The target is the cold-shock domain of human protein lin-28 homolog B.

Target sequence: RGTGHCKWFNVRMGFGFISMINREGSPLDIPVDVFVHQSKLFMEGFRSLKEGEPVEFTFKKSSKGLESIRVTGP

Starting minibinder: SRRERERAYREFVRLVRRLREEGLDEEAVERLVSLFLRFLPEEEREGMEEKLREAVRRIAVQGIAYEALIESFRRLIEAAQ

A model of the two together, with the target as the first chain:
Amino acid sequence: RGTGHCKWFNVRMGFGFISMINREGSPLDIPVDVFVHQSKLFMEGFRSLKEGEPVEFTFKKSSKGLESIRVTGP
Amino acid sequence: SRRERERAYREFVRLVRRLREEGLDEEAVERLVSLFLRFLPEEEREGMEEKLREAVRRIAVQGIAYEALIESFRRLIEAAQ
């Protein structure tokens, strides 16, 4: 439901942020930061993200923000 | 020690709850960042303080991910022994 890239991710703490640049197929005027926890990474090999790595993900809305539900690589 | 880790965990949870109930509180943000850094290896602290501060601040402003933040801290202190 969204695409963007990893803004940063710390393996020891197990979380980071994705910079979302497309939402529901529409480009965003201003990127939106989306929280990501390591438990939501669904990929082969290391369950981590590198800064700048392109990602596809689903997310949930709260009244004030977005939290990733499932993150995959491109 | 185990007792120190348990006390740190309880303080962390209390601070996160304060952020949830009161919103952005810079004192709570700084305390949470300090707790994270305390249990990070010294070699990993470089550059992380500012990122942690921004992350905790954004969580408080957006009102999201409080449970994930707590779980991350729990795992950090358990790995630190």

All structures and outcomes here are predicted, not measured, and real binding may differ.

The first candidate combines P41Q, E44D and S72D. In the starting binder, loop residues P41 and E44 lie against target R12, E44 forming a salt bridge, while S72 in helix 4 touches target F15 and hydrogen-bonds to H37 and the M13 backbone. The predicted change in binding is a decrease, so the start remains the incumbent. The mutant cannot be placed reliably on the target. A shorter acid may reach R12 poorly, and a charge beside F15 may be costly to bury, but these effects cannot be separated.

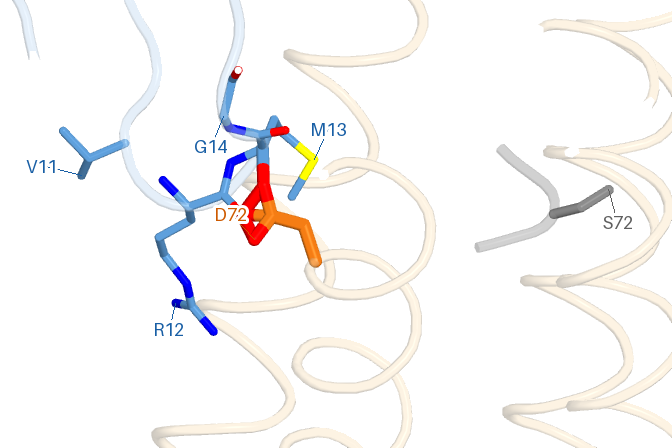
S72D, with the old binder laid onto the new pose, the old side chain gray, the new one orange and target V11, R12, M13 and G14 blue. These views use one predicted model apiece and draw its polar contacts as dashes; the text follows the consensus of the predictions, so the two can differ.

Q62E changes a helix 3 glutamine that rests against target K64 and G65. Predicted binding is preserved in this mutant, and the incumbent stays. Glutamate touches the same residues, probably because its shape is so similar. Elsewhere, binder R75 gains a hydrogen bond to target Q38, while some packing on target R12, F15 and F17 is lost.

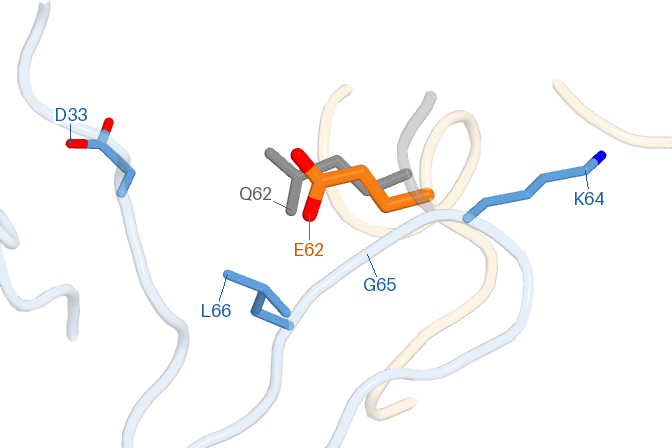
Q62E with target D33, K64, G65 and L66.

Next come F12A, A55G and R58K. Binder F12, in helix 1, has no consistent target contact. In helix 3, A55 sits against target W8 and F17, while R58 touches F17 and pairs with D33, close to the like-charged K7. The model rates this a likely better binder, and it becomes the incumbent. A12 stays off the interface, G55 only grazes F17, and K58 keeps the arginine's contacts while also packing against D33. Smaller side chains may let the helix settle more comfortably, though no single mutation can take the credit.

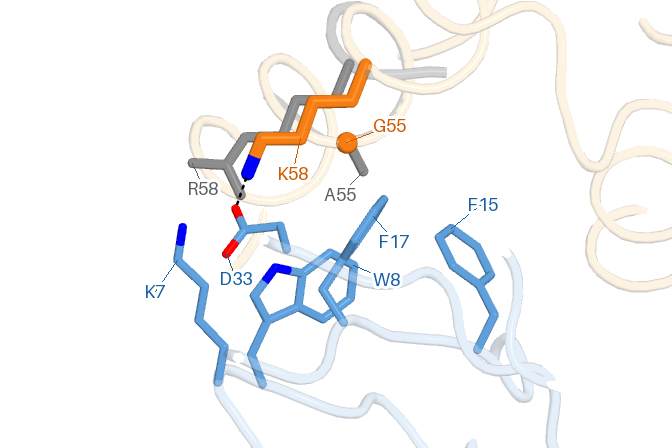
R58K and A55G with target K7, W8, F15, F17 and D33.

G55K replaces the new glycine, which just brushes target F17. As modelled, the candidate underperforms the incumbent by a wide margin and is dropped. No dependable bound arrangement emerges. Since both alanine and glycine fit here, a long, charged side chain probably lacks room against the target's aromatic rings.

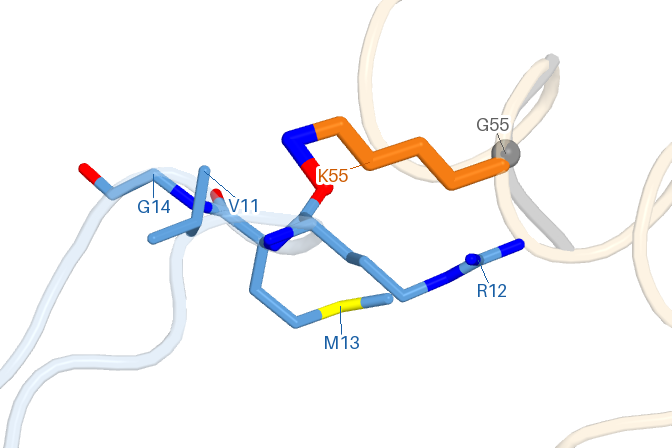
G55K, with the old binder laid onto the new pose and target V11, R12, M13 and G14 drawn.

V61D alters a helix 3 valine in glancing contact with target K64. The computed change in binding is essentially none, and valine stays. Aspartate also only skims K64, forming no salt bridge, and binder A68 loses its contact with target H37. Position 61 seems too peripheral for a complementary charge to matter.

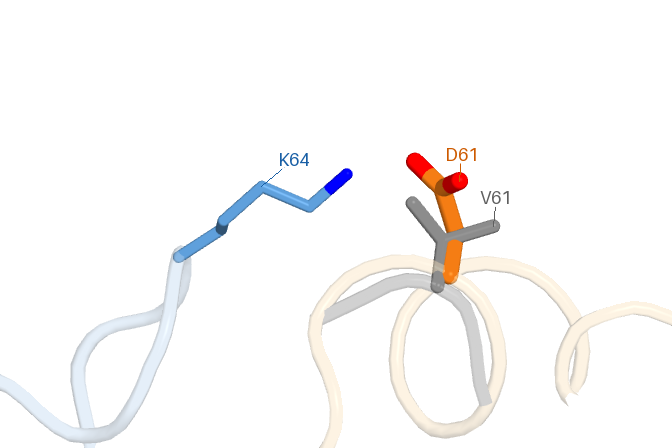
V61D with target K64.

K51V, V61Q and A68T arrive together. Binder K51 in helix 3 lies on target W8, V61 grazes target K64, and A68 in helix 4 meets target F35 and H37. The mutant's predicted binding is diminished, and the incumbent holds. Each new residue keeps its predecessor's partners, but neighbours shift: binder M48 leaves target W8 and binder K58 stops packing on target D33. Valine and threonine branch close to the backbone and may suit these helical sites poorly.

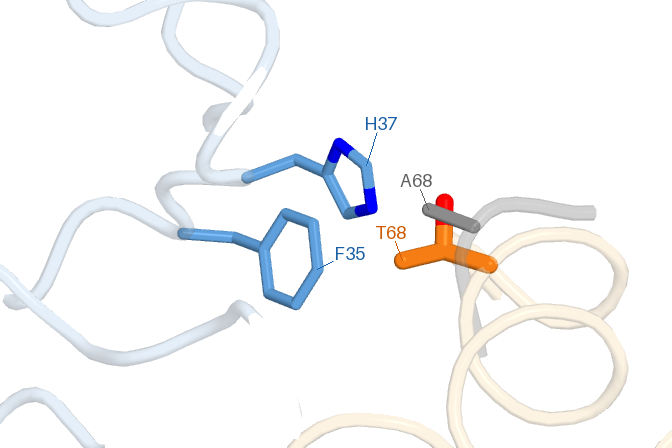
A68T with target F35 and H37.

K51Q, K58R and Q62N all fall in helix 3, where K51 touches target W8, K58 engages target F17 and D33, and Q62 meets target K64 and G65. This is expected to be a poorer binder than the incumbent and is set aside. Q51 adds a hydrogen bond to target N10, R58 keeps the salt bridge, and N62 makes backbone hydrogen bonds with K64 and G65 but no longer packs against K64. Lost packing elsewhere, including binder M48 on target W8 and binder A68 on target F35, may outweigh the gains.

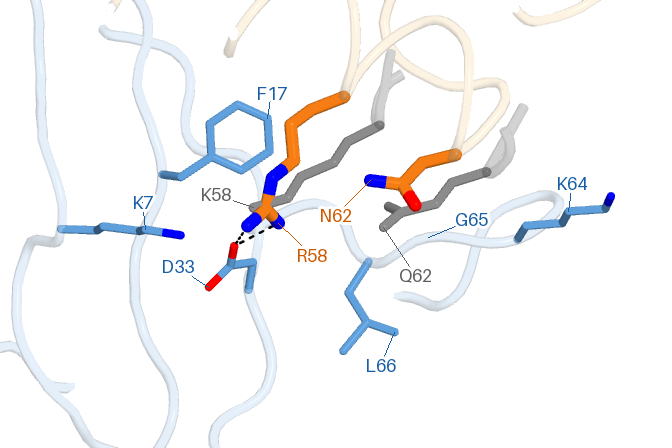
Q62N and K58R with target K7, F17, D33, K64, G65 and L66.

Another candidate carries F36W, M48Y and Q62N. Binder F36 in helix 2 covers target M13 and F15, M48 in helix 3 touches target W8 and N10, and Q62 lies along target K64 and G65. In the prediction it underperforms the incumbent and is not kept. W36 retains only M13, Y48 trades W8 for M13, and N62 repeats its backbone hydrogen bonds. The bulkier rings may fit this hydrophobic patch less well, although N62 could also contribute.

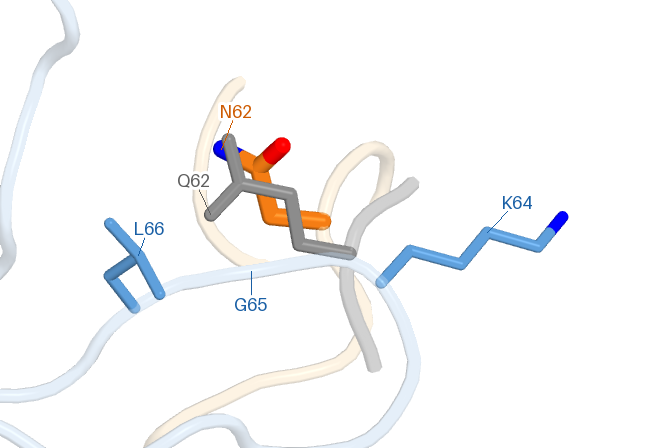
Q62N with target K64, G65 and L66.

P41Q, E71H and L76Q follow. The binder's loop P41 and helix 4 L76 both contact target R12, while E71, also in helix 4, skims target H37. Computed binding decreases, leaving the incumbent in place. Both glutamines still touch R12, Q76 adds a hydrogen bond to its backbone, and H71 remains marginal. Among other shifts, binder I59 and S72 lose contact with target F35 and F15 respectively. Nonpolar side chains may cradle R12 better, which would also fit the earlier candidate containing P41Q.

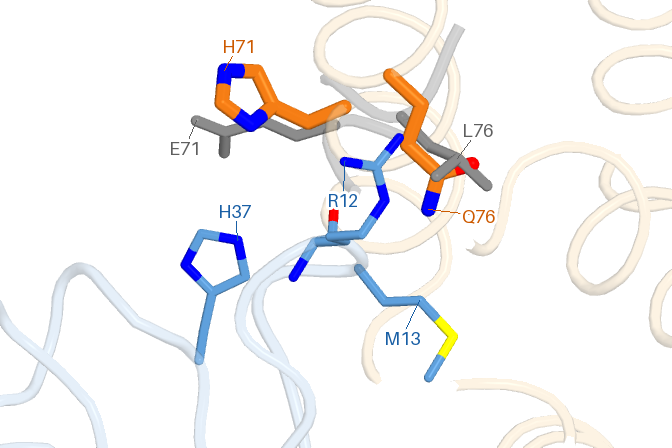
L76Q and E71H with target R12, M13 and H37.

Q62E returns, now in a binder carrying A12, G55 and K58, where the glutamine still rests on target K64 and G65. Predicted binding is enhanced, and this mutant becomes the incumbent. E62 keeps that packing and adds backbone-mediated hydrogen bonds with target S63 and K64, while binder R75 gains one to the target R12 backbone. An acid plausibly suits this lysine-bearing loop. Because the same mutation was neutral earlier, its benefit seems to depend on the surrounding binder residues.

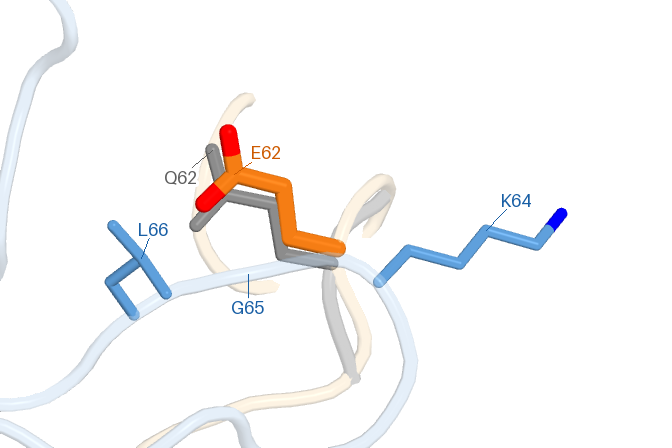
Q62E with target K64, G65 and L66.

The next mutations are R5A, S34A and R75D. Binder R5 in helix 1 and S34 in helix 2 make no lasting target contact, while R75 in helix 4 hydrogen-bonds to the backbone of target V11 and R12. The candidate is predicted to be a better binder and takes over as incumbent. Neither alanine engages the target, and D75 merely brushes target Q38, so the contacts do not explain the gain. Alanine's preference for helices, or less positive charge facing a basic surface, may contribute.

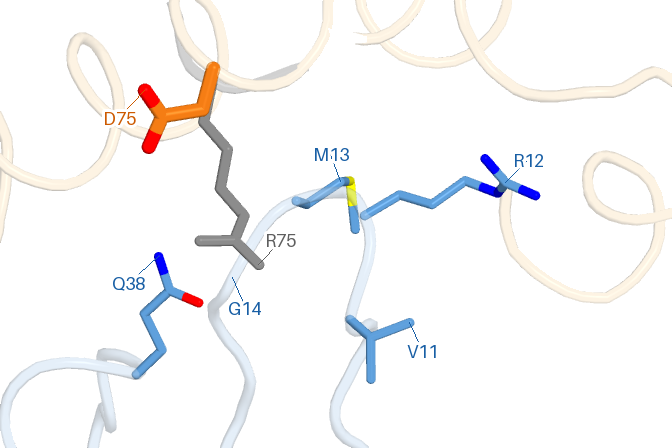
R75D with target V11, R12, M13, G14 and Q38.

E49L changes a helix 3 residue with no regular partner on the target. The modelled binder performs like the incumbent, which stays. Leucine also remains clear of the target, which probably explains the indifference, despite a new hydrogen bond between binder E44 and target N10.

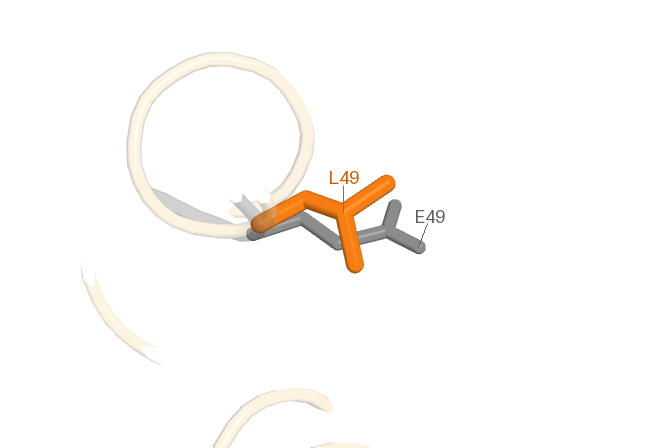
E49L, with no target residue near enough to draw.

E62N replaces the glutamate that hydrogen-bonds with target S63 and K64 and lies against K64 and G65. The predicted change in binding is a large decrease, so glutamate stays. N62 keeps the packing without the hydrogen bonds. Binder I64 also loses target S62 and E67, and binder K51 loses its salt bridge to target E51. A shorter, neutral side chain may hold this loop less well, consistent with both earlier N62 candidates falling behind even with backbone bonds present.

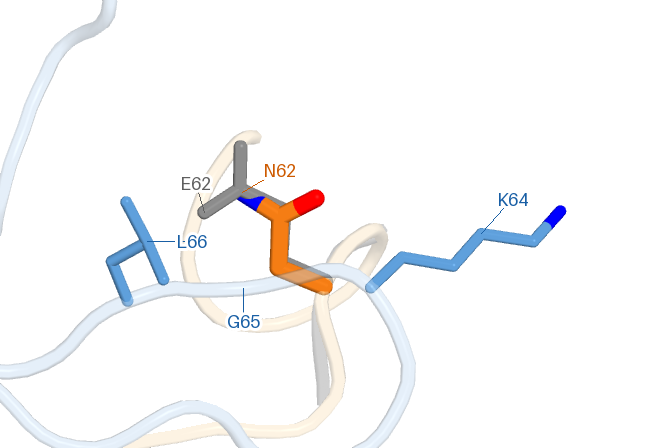
E62N with target K64, G65 and L66.

M48L, G55A and E62Q are combined in helix 3. Binder M48 spans target W8, N10 and M13, G55 grazes target F17, and E62 holds target S63 through G65. The mutant's expected binding is diminished, and it is not adopted. L48 loses W8, A55 now touches it, and Q62 makes backbone hydrogen bonds with K64 and G65 but none with S63. Salt bridges from binder K51 to target E51 and binder E54 to target K7 disappear, suggesting a shift of the helix that cannot be assigned to one mutation.

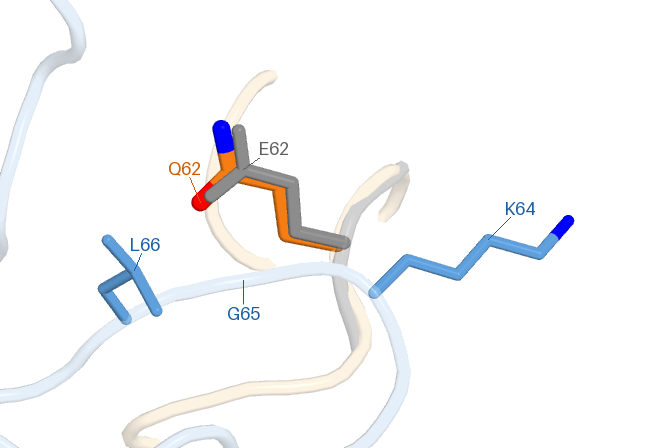
E62Q with target K64, G65 and L66.

The best design carries R5A, F12A, S34A, A55G, R58K, Q62E and R75D. It is predicted to bind far better than the start, with moderate confidence in the modelled interface.

Final sequence: SRREAERAYREAVRLVRRLREEGLDEEAVERLVALFLRFLPEEEREGMEEKLREGVRKIAVEGIAYEALIESFRDLIEAAQ

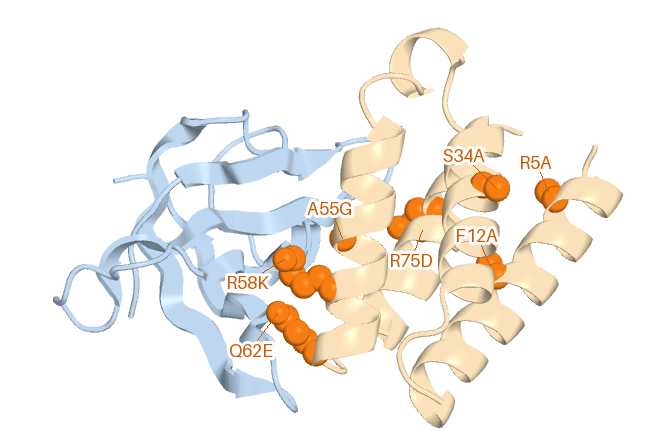
The final complex, with the target pale blue, the binder pale orange and side chains that differ from the start as orange spheres.

The predictions favor a binder that covers target W8, M13, F15 and F35 with nonpolar side chains, here F36, M48, L52, I59, A65, A68 and L69. Binder L40, P41 and L76 surround target R12, with E44 supplying a countercharge, and the small, neutral S72 bonds to the target M13 backbone. Binder K51, E54 and K58 pair with target E51, K7 and D33 respectively. Single mutations give the clearest guidance: prefer glutamate to asparagine or glutamine at 62 in this background, and keep 55 small, avoiding lysine. More tentatively, since these changes came in groups, the predictions disfavor larger rings at 36 and 48, branched residues at 48, 51 and 68, glutamine at 41 and 76, and aspartate at 44 and 72.